The target is the copper chaperone PCu(A)C from Dissulfurispira thermophila, or possibly one domain of it. Its binding site combines the face of several beta strands with neighbouring loops, and the binder is a helical miniprotein of 67 residues.

Target sequence: MRLRILLIIMAVTVANCVQKPPDIQISDAVTVASPIMHGVVSVFMRISNNGGRDMLVGASTDIDGSVVELHDVKDGKMVKVKGIKIPSHDKIEMIPGGMHIMIFKMPDEIKDGFEFTLYLHFERYGKKAVKLKVVKG

Starting binder: MIEELKKELKKRLRRYFSDYEGDPEMEKRIDEAAERAVEELKRRGLMPESIDTKTKIAVVMAMAGAV

Predicted starting complex, target first:
């Protein structure tokens, strides 16, 4: 009995240790500055994962003082979310009317073509930098 | 007419951003957005009465990223 319990505990531990690492790629990124909500931009993208499961748990930028939030839309209302699941061997589409990233306290006068870096914070993958160029909406 | 449009815009924006209810920064953003929306509609030639209010609101909601 004790030997079987020890072997089960070791098997569970080994299985957790061999979980495949996530393999995150970002594509089709679009950043739109609001013409009426100054200092606010919305970011849309595709997040592809060719490895083990992960979670997007936050983001930051290289713009001092900026505040980044993860959002979804439910019943026509924006909701703040604490994380977005990134399933194993799958992709997530962040599109208008659905999941997106909103950045506040950006410069009031953002010109078309303004460039900045977004750092995506994944629970397992770590930080991933994405260079973005703003389109005025 | 302009004031009624602004009131409706603020109502729609508050509903979309309902997670920020009571947040003074978001209330300020919404108030300023309603003012700027009128100026932006004018700039785009979308203020004439021949363009219905529903269309004006849809354009403003898109400009706010509230789609």
């Amino acid at each position: 009995m004790r030997l079987r319990i020890l072997l089960i505990i070791m098997a569970v531990t080994v299985a957790n240790c061999v979980q495949k690492p996530p393999d995150i790629q970002i594509s089709d990124a679009v950043t739109v500055a609001s013409p009426i909500m100054h200092g606010v931009v919305s970011v849309f993208m595709r997040i592809s994962n060719n490895g083990g499961r992960d979670m997007l748990v936050g983001a930051s930028t290289d713009i001092d003082g900026s505040v980044v939030e993860l959002h979804d839309v439910k019943d026509g209302k924006m909701v703040k979310v604490k994380g977005i699941k990134i399933p194993s061997h799958d992709k997530i589409e962040m599109i208008p009317g659905g999941m997106h990233i909103m950045i506040f306290k950006m410069p009031d006068e953002i010109k078309d073509g303004f460039e900045f870096t977004l750092y995506l914070h994944f629970e397992r993958y770590g930080k991933k930098a994405v260079k973005l160029k703003v389109v005025k909406g | 007419m302009i004031e009624e449009l602004k009131k409706e815009l603020k109502k729609r924006l508050r509903r979309y951003f309902s997670d920020y209810e009571g947040d003074p920064e978001m209330e300020k953003r919404i108030d300023e957005a309603a003012e700027r929306a009128v100026e932006e509609l004018k700039r785009r030639g979308l203020m004439p009465e021949s363009i219905d209010t529903k269309t004006k609101i849809a354009v403003v909601m898109a400009m706010a990223g509230a789609v």

Nothing here is measured in a lab: the structures are computed, and each outcome is a prediction drawn from them. Every substitution is made in the best binder so far, called the reference.

## Variant 1

Q: Binder Arg36 contacts and hydrogen-bonds to target Ile36 and His38. Binder Met63 rests on target Pro35 and Ile36, its backbone hydrogen-bonded to Ser34. Would R36K/M63D lose grip on the target?

A: Yes, its predicted grip loosens greatly. No reliable pose emerges, and the two substitutions' effects cannot be separated.

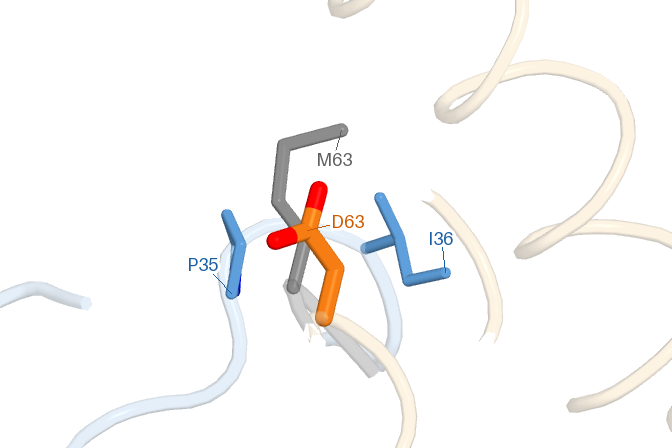
M63D near target Pro35 and Ile36, with the old side chain gray, the new one orange and target residues blue. Only one of the repeated predictions is pictured each time, with dashes for its possible hydrogen bonds; the description keeps to bonds found in a majority of the models.

## Variant 2

Q: Ala33 and Ala37, on the binder's second helix, both touch target Ile36. Is A33Y/A37W favourable or unfavourable for binding?

A: Strongly unfavourable in the prediction, with no convincing placement on the target. Large rings probably cannot fit where methyl groups meet Ile36.

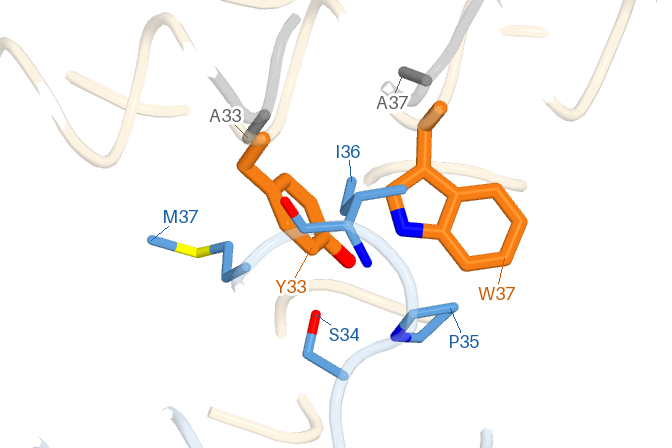
A33Y/A37W laid onto the reference pose, beside target Ser34, Pro35, Ile36 and Met37.

## Variant 3

Q: Binder loop residue Asp19 hydrogen-bonds to the backbone of target Lys80, while binder Arg36 holds target Ile36 and His38. What happens to affinity with D19K/R36F?

A: Predicted affinity falls sharply, and the pose is uncertain. Neither new side chain can reproduce the old hydrogen bonds, so either could be responsible.

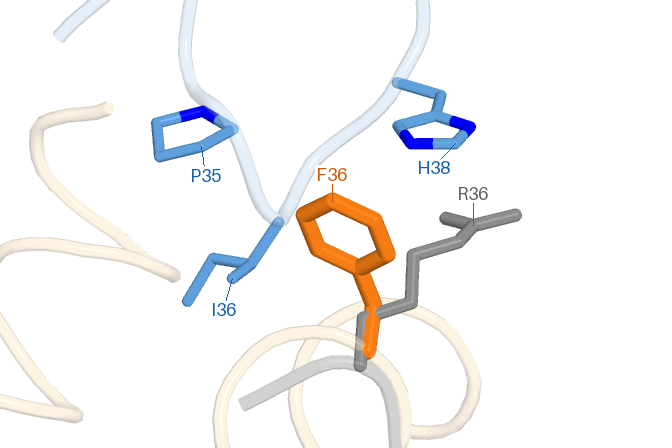
R36F laid onto the reference pose, beside target Pro35, Ile36 and His38.

## Variant 4

Q: Binder Met63, in the terminal loop, lies against target Pro35 and Ile36. Does M63D alone give a tighter or looser binder than the reference?

A: Much looser, as modelled. Asp63 keeps the same partners, but binder Arg44 loses its hydrogen bond to target Gly137. Holding a charge against nonpolar side chains is probably costly.

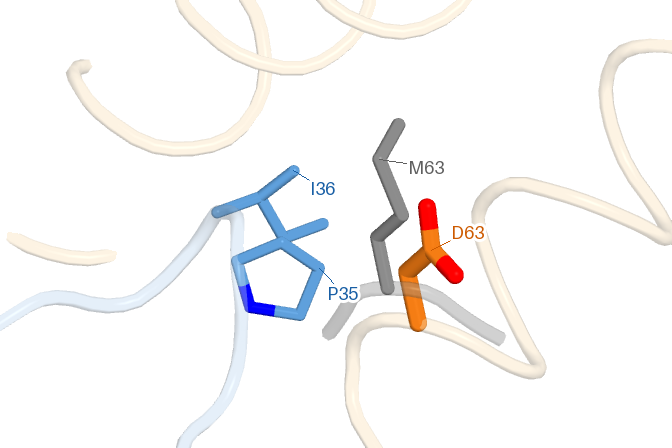
M63D beside target Pro35 and Ile36.

## Variant 5

Q: Arg29, on the binder's second helix, leans on target Met37 and Phe104. Does R29L improve binding?

A: Yes, predicted binding improves, and this variant becomes the reference. Leu29 meets target Met37 and Val40, although binder Arg36 loses its hydrogen bond to target Ile36. Leucine likely suits this greasy patch better than a charged side chain does.

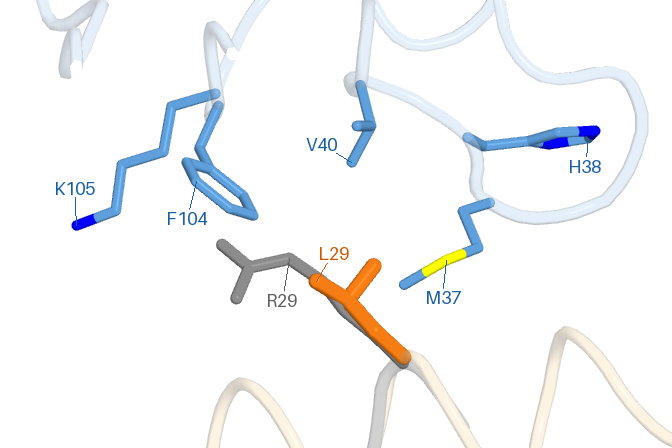
R29L among target Met37, His38, Val40, Phe104 and Lys105.

## Variant 6

Q: With Leu29 in place, binder Met63 still contacts target Ser34, Pro35 and Ile36. What outcome would you anticipate from M63D here?

A: A decline in predicted binding. Asp63 retains Pro35 but loses Ile36 and the hydrogen bond to Ser34, again suggesting a mismatch between its charge and this surface.

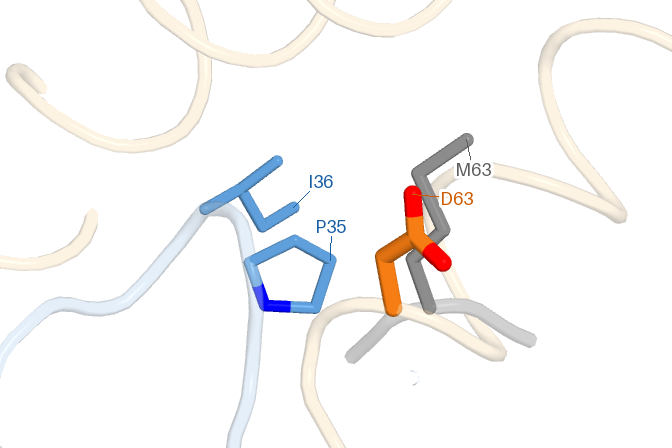
M63D next to target Pro35 and Ile36.

## Variant 7

Q: Glu40, on the binder's second helix, only grazes target Pro35 and Ile36. Would E40L lose grip?

A: Yes, the modelled grip loosens. Leu40 remains peripheral, while binder Met63 loses its hold on target Ser34, Pro35 and Ile36. That loss may outweigh gains elsewhere, such as binder Phe17 reaching target Met102.

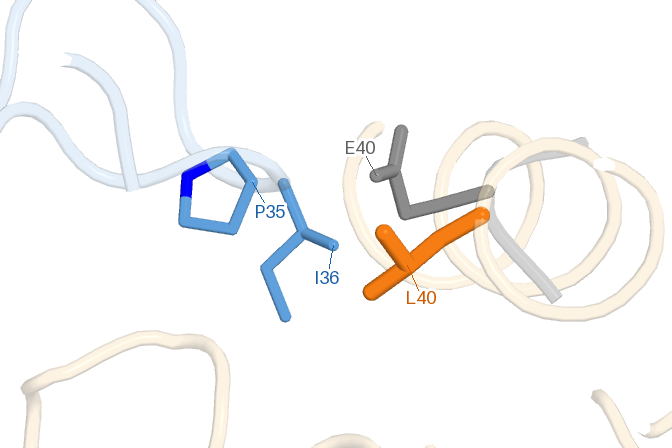
E40L near target Pro35 and Ile36.

## Variant 8

Q: Met1, at the binder's amino terminus, has no lasting contact with the target. Is M1S favourable or unfavourable?

A: Neither; the prediction looks neutral, and the reference stays. Ser1 also finds no partner, as expected away from the interface.

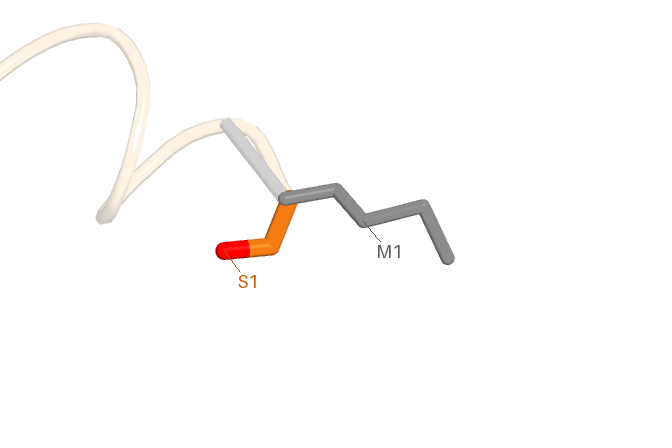
M1S, with no target residue close enough to draw.

## Variant 9

Q: Binder loop residue Tyr20 hydrogen-bonds to target Glu69 and His71 and touches Lys80. Binder Ala33 meets target Ile36. What happens to affinity with Y20F/A33M?

A: Computed affinity drops steeply, leaving no dependable pose. Phenylalanine lacks the hydroxyl that makes those bonds, and methionine may crowd Ile36; either could explain the drop.

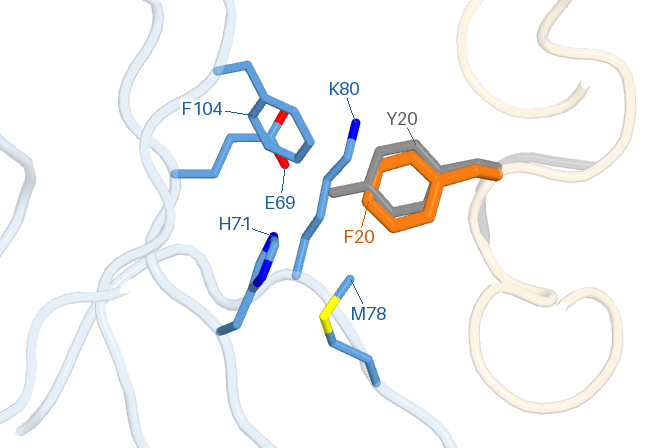
Y20F among target Glu69, His71, Met78, Lys80 and Phe104.

## Variant 10

Q: On the binder's second helix, Glu25 forms a salt bridge with target Lys105, and Leu29 contacts target Met37 and Val40. Is E25A/L29F tighter or looser than the reference?

A: It is predicted to be far looser. The salt bridge disappears, Phe29 keeps only Met37, and binder Met26 leaves target Phe104. Both the missing charge and a poorly fitting ring may contribute.

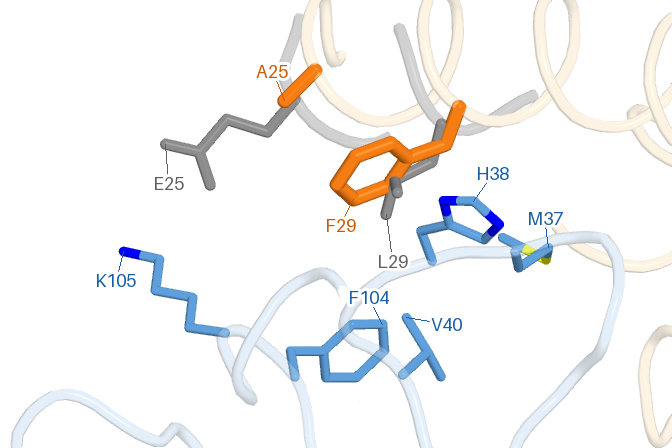
E25A/L29F near target Met37, His38, Val40, Phe104 and Lys105.

## Variant 11

Q: Thr53, on the binder's third helix, makes no stable target contact, and binder loop residue Ala64 just brushes target Ile36 and Met37. Does T53D/A64P improve binding?

A: Yes, modelled binding improves, and both substitutions enter the reference. Asp53 has no partner, while Pro64 lightly touches target Val32, Pro35 and Gly137. The backbone hydrogen bond to target Ser34 passes from binder Met63 to Ala66, and Met63 also leaves target Ile36. Proline's restricted backbone may redirect the loop, though its effect is not isolated.

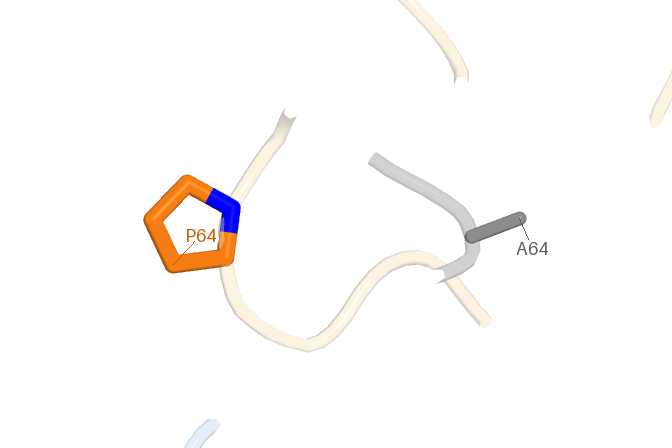
A64P with the old binder laid onto the new pose and no target residue close enough to draw.

## Variant 12

Q: Ile51, on the binder's third helix, has no regular target partner, and binder Met63 now touches only target Pro35. What would you anticipate from I51T/M63D?

A: An improvement in predicted binding, making this the reference. Thr51 stays out of contact, but the pose shifts. Asp63 hydrogen-bonds to target Ser42 and His100 and lies against Met102, while binder Met61 takes over the backbone bond to target Ser34.

Aspartate now has polar partners, which plausibly explains the contrast with earlier M63D variants. Binder Pro64 may make that site reachable, although Thr51 and Asp53 could also contribute.

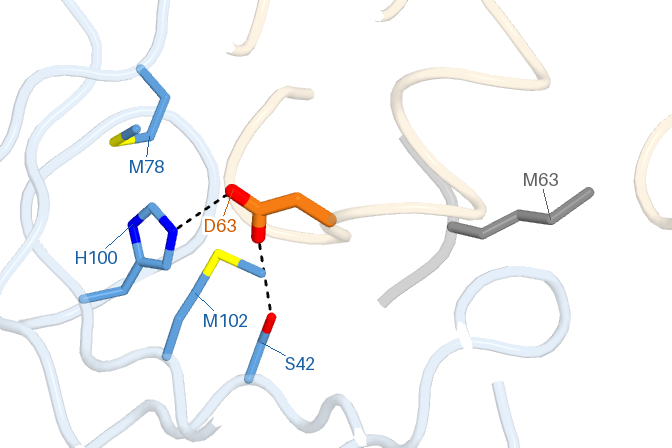
M63D near target Ser42, Met78, His100 and Met102, with the old binder laid onto the new pose.

## Variant 13

Q: Binder Glu40 skims target Pro35 and Ile36, while binder Asp63 hydrogen-bonds to target Ser42 and His100. Would E40I/D63F lose grip?

A: Yes, its computed grip loosens greatly. Both new side chains settle on target Pro35, and binder Ala66 replaces Met61 at target Ser34. Phenylalanine cannot make aspartate's hydrogen bonds, which probably undoes the loop arrangement, though E40I may share the blame.

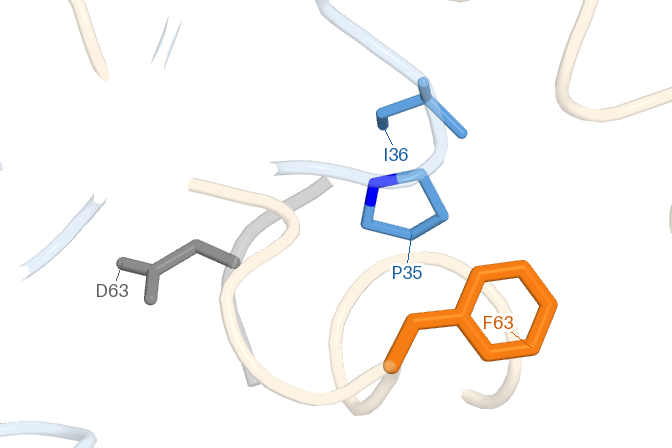
D63F near target Pro35 and Ile36, with the old binder laid onto the new pose.

## Variant 14

Q: Binder loop residue Glu49 has no persistent target contact, and Ala58, on the third helix, scarcely reaches target Ile36. Is E49L/A58V favourable or unfavourable?

A: Neither; predicted binding is about the same, so the reference is kept. Leu49 remains unengaged and Val58 still only grazes Ile36, so the added hydrophobic surface apparently goes unused.

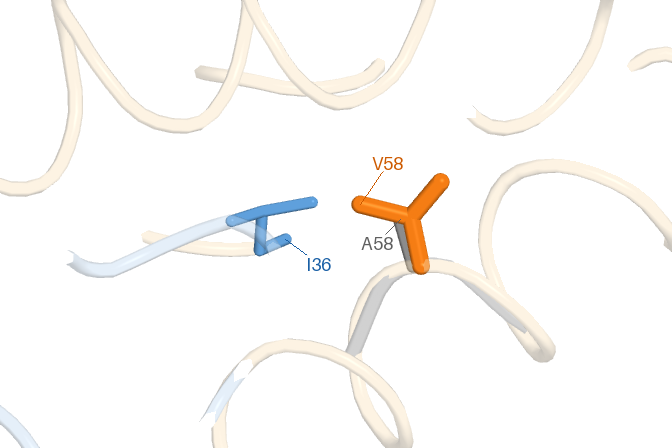
A58V beside target Ile36.

## Variant 15

Q: Binder Ala58 sits at the fringe of target Ile36, and binder Pro64 now nestles against target Val32, Ser42 and Phe44. What happens to affinity with A58G/P64A?

A: Predicted affinity falls sharply. The pose shifts, with Ala64 moving to target Ile36 and Met37, and binder Asp63 to target Pro35 and Ile36, where it fares poorly in variant 4. This supports a role for proline in positioning aspartate, although glycine may also weaken the third helix.

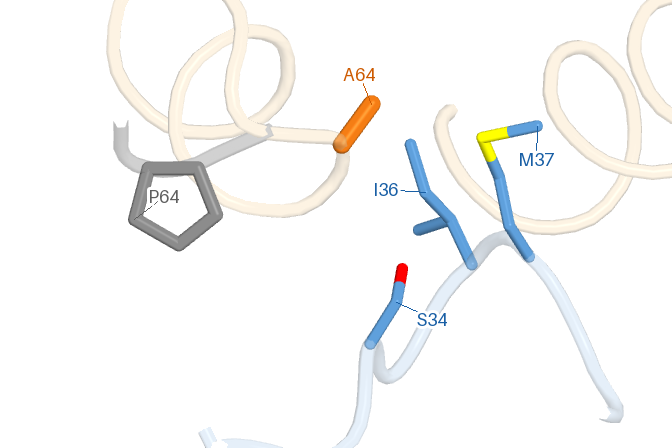
P64A near target Ser34, Ile36 and Met37, with the old binder laid onto the new pose.

## Variant 16

Q: Binder Arg36 hydrogen-bonds to target His38 and the backbone of target Ile36, a residue that binder Ala37 also touches. Is R36K/A37G tighter or looser than the reference?

A: Much looser, by prediction. Lys36 still touches Ile36 but makes neither hydrogen bond, and Gly37 hardly reaches it. Losing arginine's branched hydrogen-bonding group and alanine's methyl may both matter.

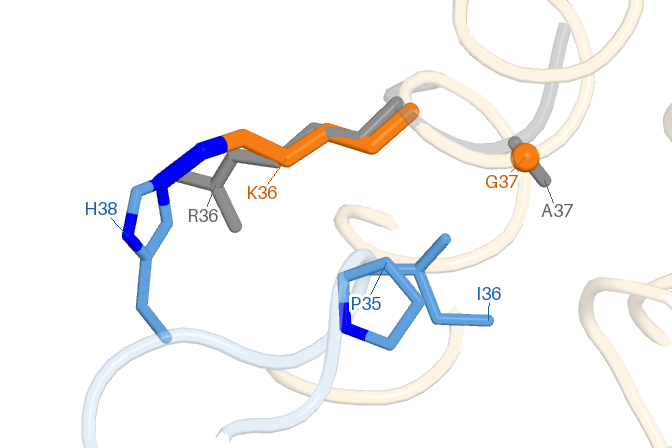
R36K/A37G beside target Pro35, Ile36 and His38.

## Variant 17

Q: Binder Asp19 bonds to the backbone of target Lys80, and Ala66, in the binder's terminal loop, brushes target Val73. Does D19M/A66N improve binding?

A: No, modelled binding is far worse. Met19 trades the hydrogen bond for contact with target His71, Met78, Val79 and Lys80, and Asn66 meets target Pro96. Binder Tyr20 also loses target Lys80. The new packing apparently fails to repay what is lost, but neither substitution is isolated.

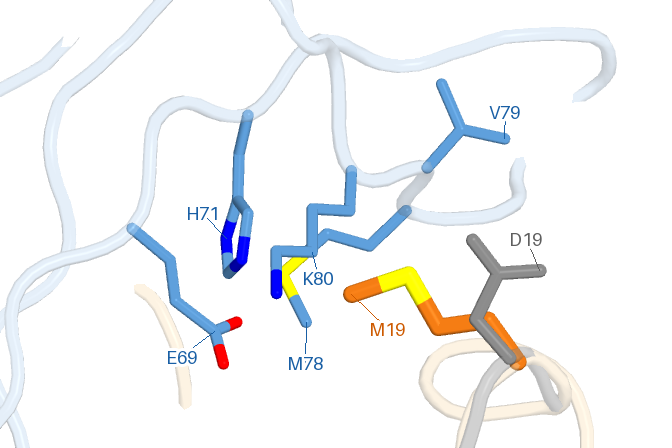
D19M among target Glu69, His71, Met78, Val79 and Lys80.

## Variant 18

Q: The methyl group of binder Ala37 rests on target Ile36. What would you anticipate from A37G alone?

A: A large decline in predicted binding. Gly37 nearly loses Ile36, and more distant contacts vanish, including the salt bridge from binder Glu25 to target Lys105. Glycine probably removes packing and loosens the helix. Since A37G alone is this damaging, variant 16 cannot establish the cost of R36K.

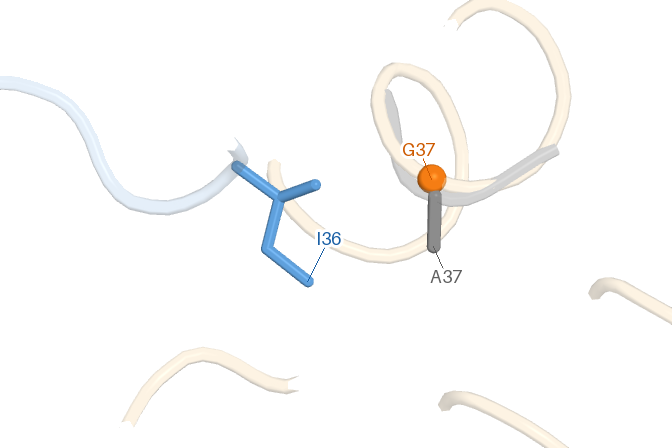
A37G beside target Ile36.

## Variant 19

Q: Binder Ala33 and Ala62, on the second and third helices, both contact target Ile36 and Met37, and the Ala62 backbone bonds to target Ser34. Would A33F/A62Y lose grip?

A: Yes, its expected grip loosens drastically, and no trustworthy pose remains. One or both rings probably overfill the space around the target loop.

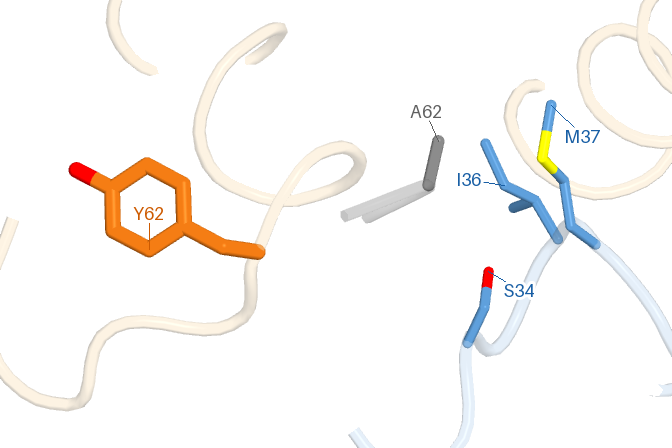
A62Y laid onto the reference pose, beside target Ser34, Ile36 and Met37.

## What the target wants

The best design is variant 12, carrying R29L/I51T/T53D/M63D/A64P. It is predicted to bind far better than the starting binder, with a confidently modelled interface.

Final binder: MIEELKKELKKRLRRYFSDYEGDPEMEKLIDEAAERAVEELKRRGLMPESTDDKTKIAVVMADPGAV

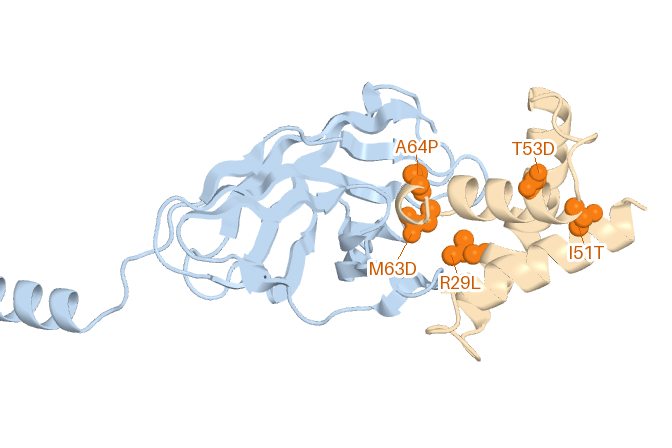
The final complex, with the target pale blue, the binder pale orange and side chains that differ from the start as orange spheres.

The predictions favour a close fit around the target loop from Ser34 to His38. Alanine suits binder positions 33, 37 and 62: variants with bulky residues there fare badly, always as paired substitutions, and glycine at 37 is harmful alone. Binder Arg36 supplies hydrogen bonds to this loop, while position 29 favours leucine over arginine beside target Val40 and Phe104.

Around that core, the favoured design keeps polar groups matched: binder Asp19 with the backbone of target Lys80, binder Tyr20 with target Glu69 and His71, and binder Glu25 with target Lys105. The evidence for each comes from paired substitutions. Binder Tyr16, Phe17 and Met26 add packing but are untested.

In the binder's terminal loop, the predictions favour Pro64 against target Val32 and Phe44, together with Asp63 bonded to target Ser42 and His100. They disfavour that same aspartate when it faces target Pro35 and Ile36, and they show no reward for extra hydrophobic bulk at peripheral binder positions 40, 49 and 58.